The target is an SCP2 domain-containing protein from Bacillaceae, possibly a single domain of a longer chain. Its binding site is a largely helical surface where hydrophobic side chains lie among arginines and lysines.

Target sequence: MKWGIFIEELLALLKDNIKDRKHLKSLIQQKNIRVHFISGEEESHFTLSGSEDAREGDTNRDVIISGNLQSIHEILNGKARLQTMMRRGDIKVTGRFREILFLESLFLLCKPYAVK

Starting minibinder, 65 residues: MKISEERLDEQIKEIKDFEASLPDDDAFVDWEDSPDARRLQKLYNILIKIYEEIEKEEEEEEEEQ

Backbone model:
């Protein structure tokens, strides 16, 4: 399994693209989300928060996205909507709808290999 | 492009305001049929469209220069 090459690299690029869209910061700060990507025994996560060390008394909002490597790769590349993958059964997502919808939009806006 | 940045700020504020009105116990289950989820989806689709318009206008301006 090439999890580290495919997923961790995409997550790093995604984080950079998120920072480039400064107007999203206030949305991210409000949400304080921890995202878990799970495929079999492989797992990665990243946190979206207003501070990089957001260690507040607040509860982080966990979103769990599980599926096979190919499906998670497609989501992170913005090639398919998260909800479309959920309806096909390719991806299972656990979380509140407000975080799920935000993540869907974020993946579409901040594609790792976006033009320019 | 100051108008486009104002559109982004306004749209983001509308999203934040709407989400703040939602109950914390809206966790999941059949949320796709929920009017609240449909409204929030539309708000995010508008945000995406605004970003796409900004990026398209920036590309056209670069070509004209």
């Amino acid at each position: 399994m090439k999890w580290g090459i495919f997923i961790e690299e995409l997550l790093a690029l995604l984080k950079d693209n998120i920072k480039d869209r400064k107007h999203l910061k206030s949305l991210i700060q409000q949400k304080n989300i921890r995202v878990h990507f799970i495929s079999g025994e492989e797992e990665s996560h990243f946190t979206l928060s207003g501070s990089e060390d957001a260690r507040e008394g607040d509860t982080n909002r966990d979103v769990i996205i599980s599926g096979n490597l190919q499906s998670i790769h497609e989501i992170l590349n913005g090639k398919a909507r998260l909800q479309t993958m959920m309806r096909r059964g390719d991806i299972k997502v656990t979380g509140r709808f407000r975080e799920i919808l935000f993540l869907e939009s974020l993946f579409l806006l901040c594609k790792p290999y976006a033009v320019k | 492009m100051k108008i486009s940045e104002e559109r982004l700020d306004e749209q983001i504020k509308e999203i934040k305001d709407f989400e703040a009105s939602l109950p914390d116990d809206d966790a999941f289950v059949d949320w796709e049929d929920s009017p609240d989820a449909r409204r929030l989806q539309k708000l995010y689709n508008i945000l995406i469209k605004i970003y796409e318009e900004i990026e398209k206008e920036e590309e056209e301006e670069e070509e004209e220069q």

The binder meets this site with two helices and the loop between them. Helix 1 runs along target H23, L27 and K31, the loop covers target F97 and R98, and helix 2 crosses target L101, S105 and L109. All structures and binding verdicts here come from computation, and none is measured. Each design is built on and compared with the reference, the best binder so far. Residues belong to the binder unless marked as the target's.

If we make F28Y/W31L, do we lose affinity?

Result: No, predicted affinity is roughly kept, and the starting binder remains the reference. In the loop, Y28 only grazes the target, as F28 did. L31 keeps the tryptophan's contacts with target Q83 and F97 but no longer reaches target I100 or L101, so the large ring appears dispensable.

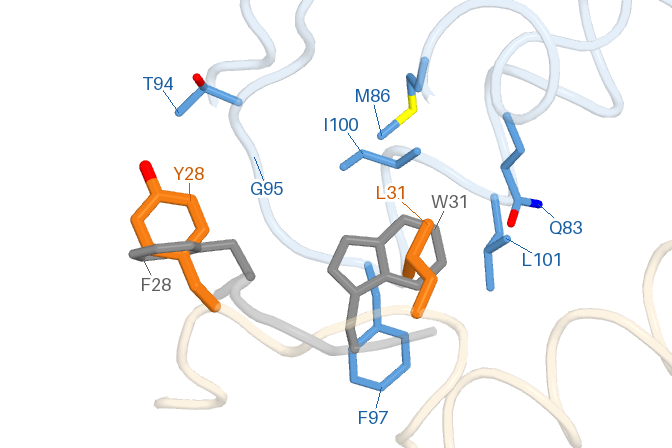
W31L and F28Y near target Q83, G95, F97 and L101, with old side chains gray, new ones orange and target residues blue. Throughout, dashed lines are the polar contacts of just the one model drawn; the discussion ignores those that don't recur across predictions.

Does F28Y/E32K gain or lose affinity compared with the reference?

Result: Neither; computed affinity is about conserved, and the reference stays. Y28 is again peripheral. Reversing the charge at loop position 32 removes a salt bridge to target R87, which seems to contribute little.

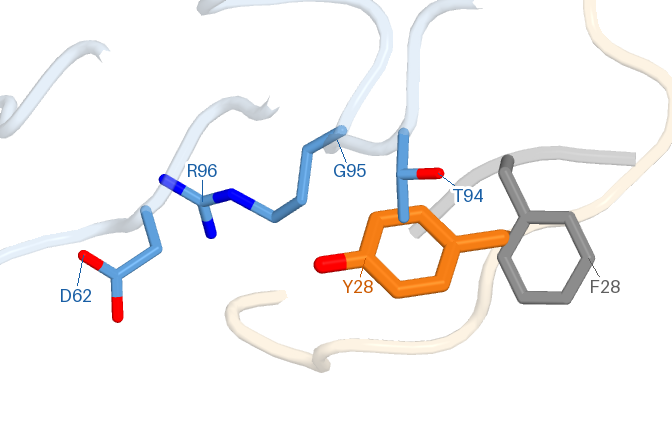
F28Y beside target T94, G95 and R96.

Does L8F/W31L reduce the binder's affinity?

Result: No, predicted affinity increases, and this design becomes the reference. On helix 1, F8 lies against target H23, as the leucine did. L31 again keeps target Q83 and F97, while V29 picks up target F97 and L47 replaces I15 against target L27. An aromatic ring may suit the flat histidine, but neither swap is tested alone, so the gain belongs to the pair.

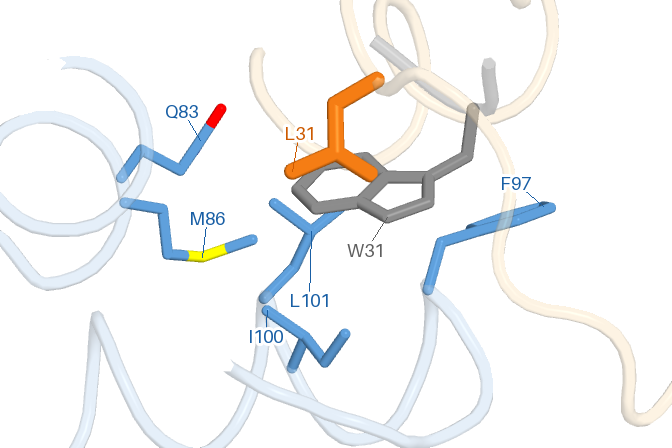
W31L among target Q83, F97, I100 and L101.

What is the verdict on E5M/L22Y: tighter, looser or the same?

Result: Looser, as modelled, so both swaps are dropped. On helix 1, M5 still touches target H23 but loses the glutamate's hydrogen bond to it. In the loop, L22 rested on target F97 and R98, whereas Y22 only brushes the arginine. The binder also shifts on the target, making the cause hard to place.

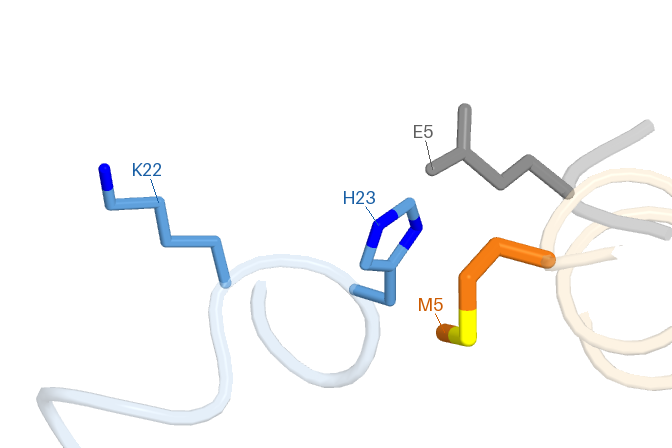
E5M beside target K22 and H23.

Does D24E/E32D strengthen or weaken the complex?

Result: Neither, to any clear degree in the prediction, and the reference stands. E24 trades a salt bridge with target R96 for backbone hydrogen bonds with target R61 and R96. The shorter D32 still pairs with target R87. The loop seems to accommodate acids of either length.

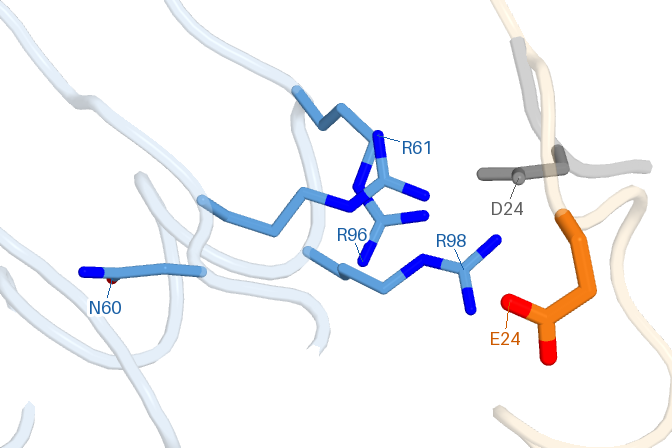
D24E near target R61, R96 and R98.

True or false: I54A/E55D strengthens binding?

Result: False; predicted binding gets weaker, and the design is set aside. Both swaps shorten side chains on helix 2. A54 loses the isoleucine's contact with target H23, and D55 loses the salt bridges to target R21 and K111. Since D55 keeps its charge, the missing bridges probably reflect its shorter reach.

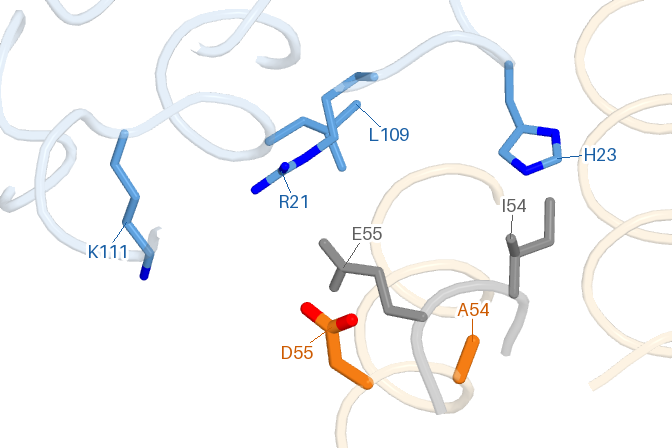
E55D and I54A with target R21, H23 and K111.

If we make D24N/A37Y, do we lose affinity?

Result: No, affinity is expected to hold about level, leaving the reference unchanged. Neutral N24 exchanges the salt bridge to target R96 for a backbone hydrogen bond. On helix 2, Y37 keeps alanine's contact with target F97, adds target L101 and hydrogen-bonds to target Q83. However, V29 loses target F97 and L31 loses target Q83, so the tyrosine may simply take over its neighbours' work.

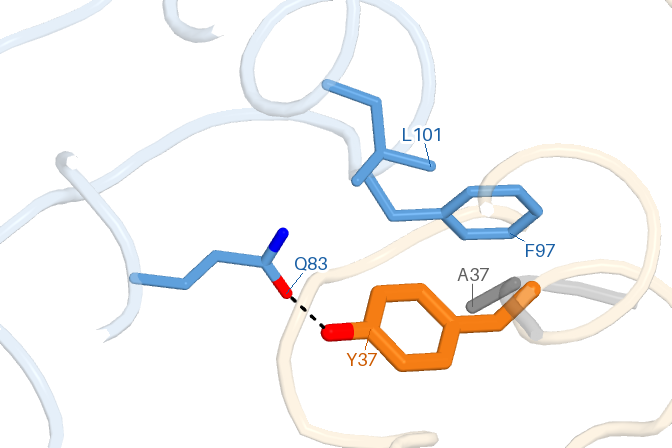
A37Y among target Q83, F97 and L101.

Does E19M/D26S gain or lose affinity against the reference?

Result: It loses predicted affinity and is not kept. E19, on helix 1, made a salt bridge to target K31 and a backbone hydrogen bond with target R98; methionine merely leans on that arginine. Loop position 26 skims target R96 before and after. The lost polar contacts are a plausible cause, though the swaps are not separated.

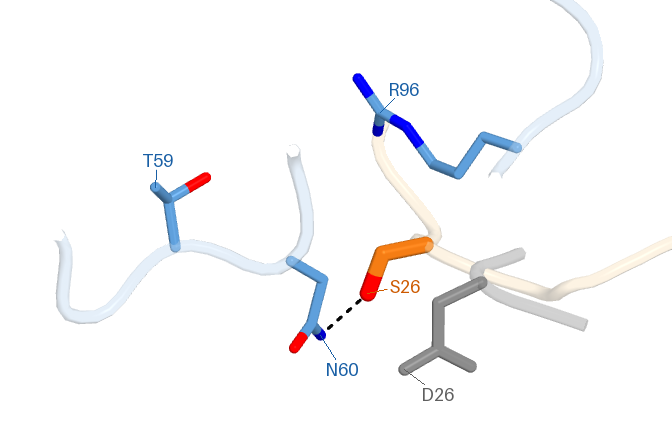
D26S near target T59, N60 and R96.

Does F8Y/L31M reduce the binder's affinity?

Result: No, computed affinity seems steady, and the reference keeps F8 and L31. Y8 preserves the ring against target H23 and adds a hydrogen bond to its backbone, while flexible M31 extends to target L101. Meanwhile I12 and I47's predecessor L47 both leave target L27, which may offset those additions.

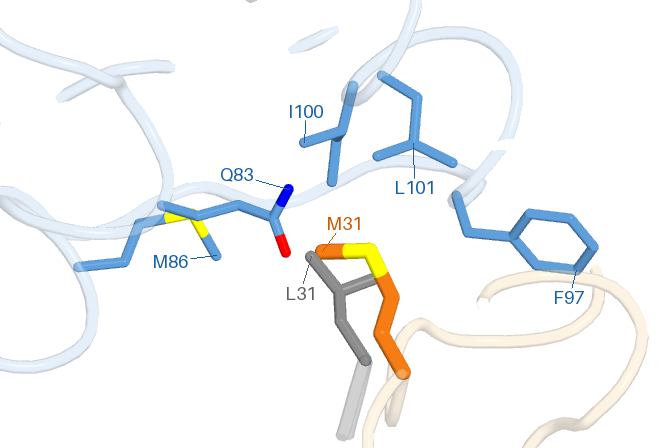
L31M among target Q83, F97 and L101.

Is binding with I54V/E58N tighter, looser or the same?

Result: Looser by prediction, so the reference holds. On helix 2, valine is only one carbon smaller than isoleucine, yet it loses target H23, as does nearby Y51. Uncharged N58 gives up the salt bridge to target R21. As with I54A/E55D, packing and charge pairing disappear together, and either could matter.

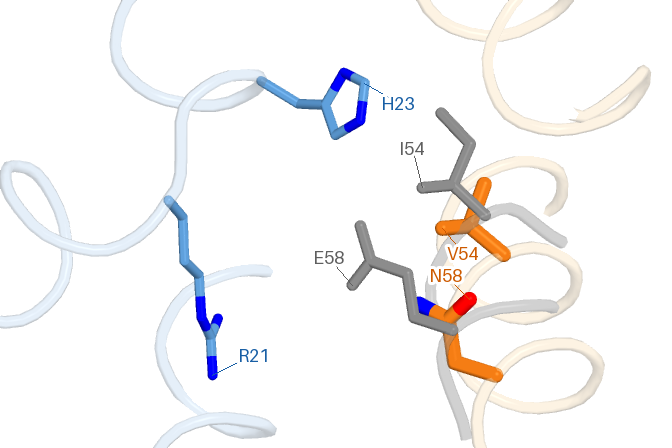
I54V and E58N beside target R21 and H23.

Does L40V/Q41F strengthen or weaken the complex?

Result: It greatly weakens the modelled complex and is discarded. On helix 2, V40 keeps target F97 and L101 but loses target R98. F41 presses against target R81, Q83 and L101 without glutamine's hydrogen bond to target Q83. A bulky nonpolar ring may fit this partly polar spot poorly, and valine is less favourable in helices than leucine, but their shares of the loss are unknown.

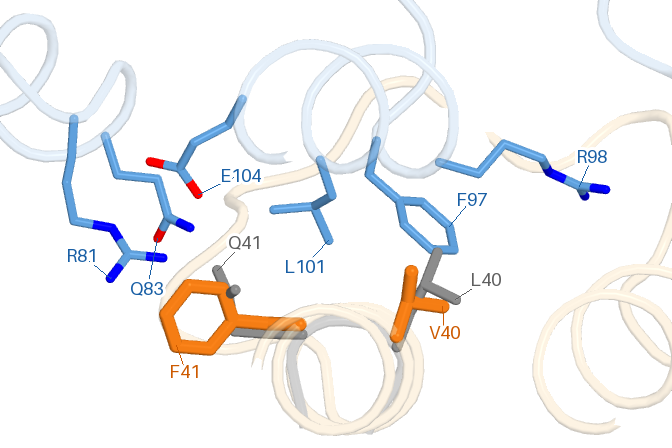
Q41F and L40V with target R81, Q83, F97, R98 and L101.

True or false: D25N/L31V strengthens binding?

Result: False; predicted binding is essentially unchanged, and neither swap is carried forward. D25 had only a glancing contact with target R96, and N25 has no lasting partner. V31 gives up leucine's close packing against target Q83 and F97, suggesting that this loop position bears little load.

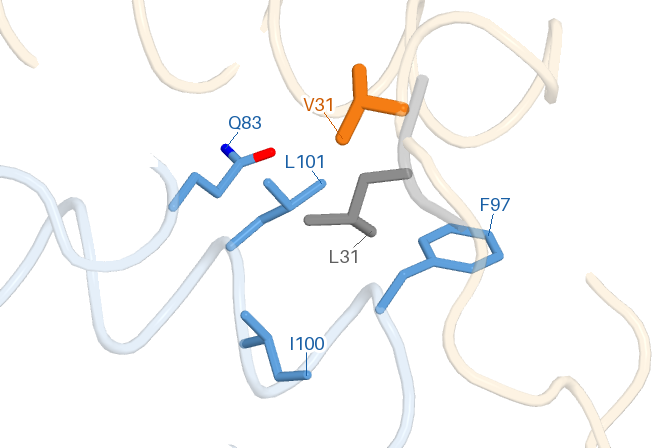
L31V near target Q83, F97 and L101.

If we make D26Q/Y51V, do we lose affinity?

Result: No, modelled affinity is about the same, and the reference stays. On helix 2, V51 retains target L109 but loses target H23, L24 and the hydrogen bond to target R21. New contacts may compensate: Q26 meets target F97, F8 reaches target S26 and L27, and Y44 hydrogen-bonds to target K31.

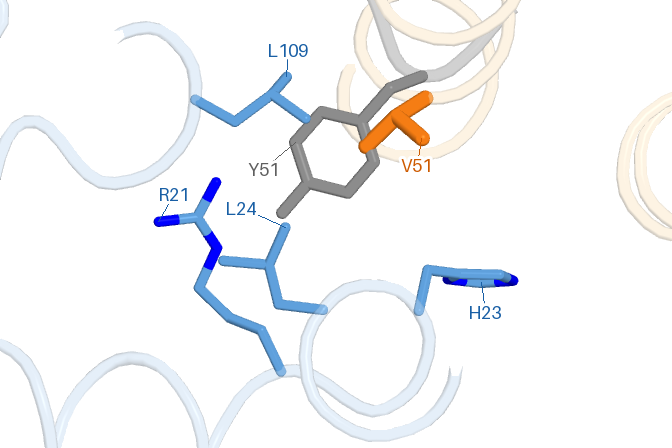
Y51V among target R21, H23, L24 and L109.

Does E5L/D24E gain or lose affinity relative to the reference?

Result: It loses computed affinity and is dropped. Like methionine, L5 touches target H23 without hydrogen-bonding to it, and I54 also slips off that histidine. E24 replaces the salt bridge to target R96 with a backbone hydrogen bond. D24E was tolerated beside E32D, which casts suspicion on position 5 without settling the matter.

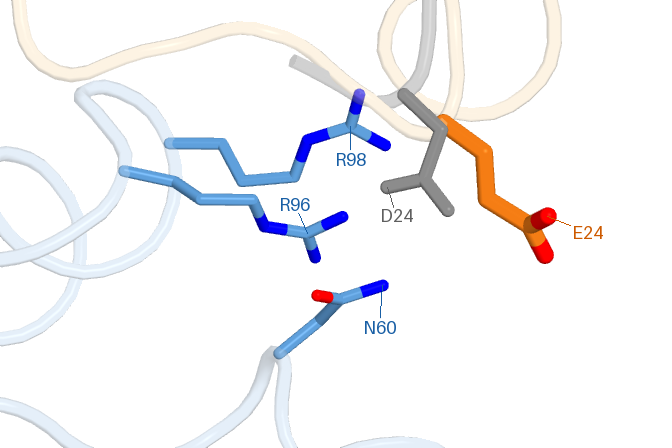
D24E near target N60, R96 and R98.

Does L22M/Q41N reduce the binder's affinity?

Result: No, predicted affinity seems steady, so the reference is unchanged. M22 covers target F97 and R98 as leucine did. N41 keeps both the hydrogen bond to target Q83 and the contact with target L101. Each swap preserves the side chain's character, which probably explains the tolerance.

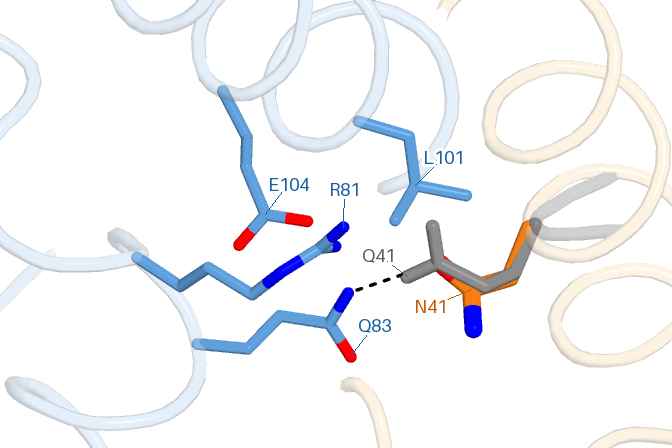
Q41N beside target R81, Q83 and L101.

What is the verdict on E5R/E19R: tighter, looser or the same?

Result: Looser in the prediction, and the design is not kept. R5 loses the hydrogen bond to target H23. R19 finds a salt bridge with target E99 and bonds to the backbone of target R98, but it puts a positive charge beside target K31, the glutamate's former partner. Such a basic surface probably disfavours these added arginines.

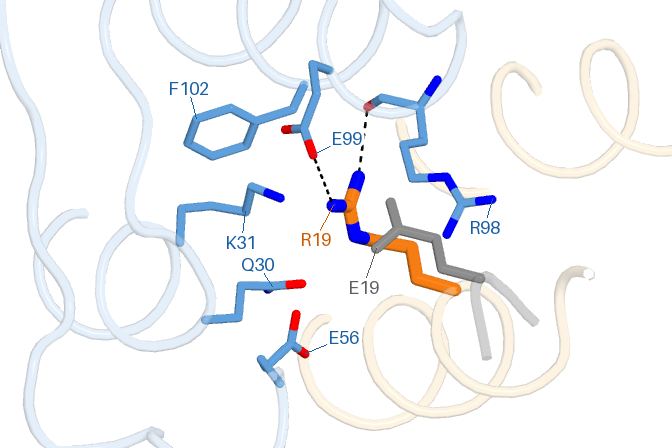
E19R among target K31, R98 and E99.

Does F8M/D26Y strengthen or weaken the complex?

Result: It is predicted to weaken it, so the reference stands. M8 still touches target H23, and Y26 gains contact with target F97. Elsewhere, E5 stops packing against target H23 and L47 leaves target L27, while I12 and K16 change partners. Losing the ring at position 8 may matter, but the contacts give no clear explanation.

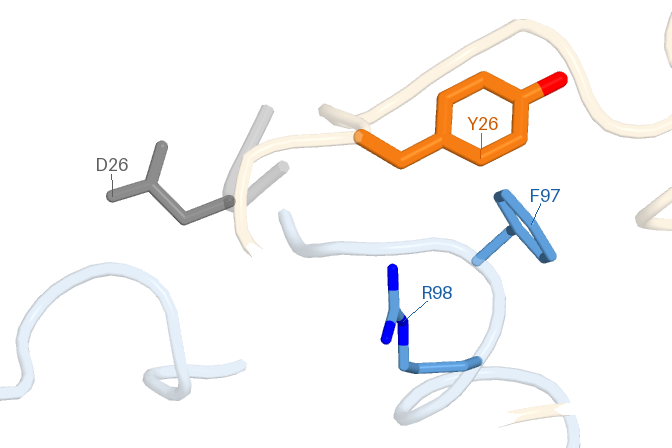
D26Y near target F97 and R98, with the old binder laid onto the new pose.

True or false: E5D/L47I strengthens binding?

Result: True, predicted binding improves, and this design becomes the reference. D5 keeps the hydrogen bond to target H23 and adds a salt bridge to target K22. On helix 2, I47 only grazes target L27 and L109, whereas leucine sat against the former. The shorter acid may place its charge better, although the swaps are only tested together.

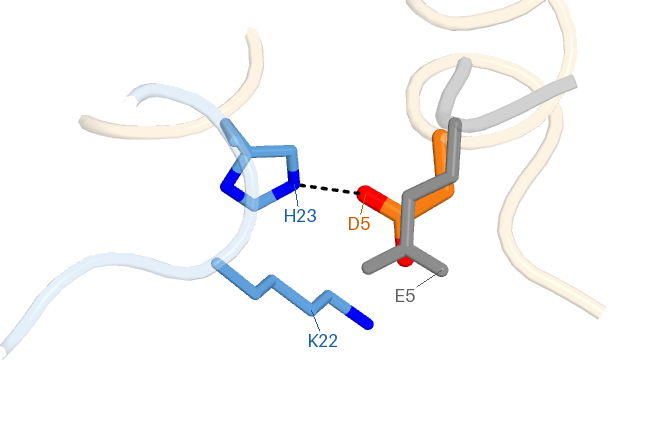
E5D beside target K22 and H23.

The best design overall carries E5D/L8F/W31L/L47I. It is predicted to bind far better than the starting binder, and its interface is modelled with confidence.

Final sequence: MKISDERFDEQIKEIKDFEASLPDDDAFVDLEDSPDARRLQKLYNIIIKIYEEIEKEEEEEEEEQ

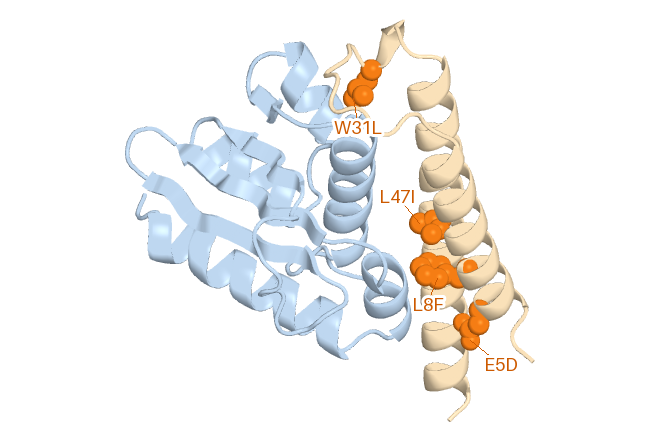
The final complex, with the target pale blue, the binder pale orange and side chains that differ from the start as orange spheres.

What does this target want from a binder?

The predictions favour a hydrophobic centre bordered by acids. L22, L40, Y44 and I48 cover the patch around target F97, L101 and L109, although Y44 and I48 are never varied. Leucine or methionine suits position 22, and position 41 favours an amide that can hydrogen-bond to target Q83. Around target H23, the preferred designs have an aromatic ring at 8, isoleucine at 54 and an acid at 5, with aspartate also reaching target K22. Glutamate is favoured at 19, facing target K31, and at 55 and 58, near target R21. Loop positions 24, 25, 28, 31 and 32 appear more forgiving.

Because the swaps come in pairs, the warnings are inferences. The predictions argue against hydrophobic or positive side chains at 5 and 19, against shortening 54 along with its neighbouring glutamates, and most strongly against combining valine at 40 with phenylalanine at 41.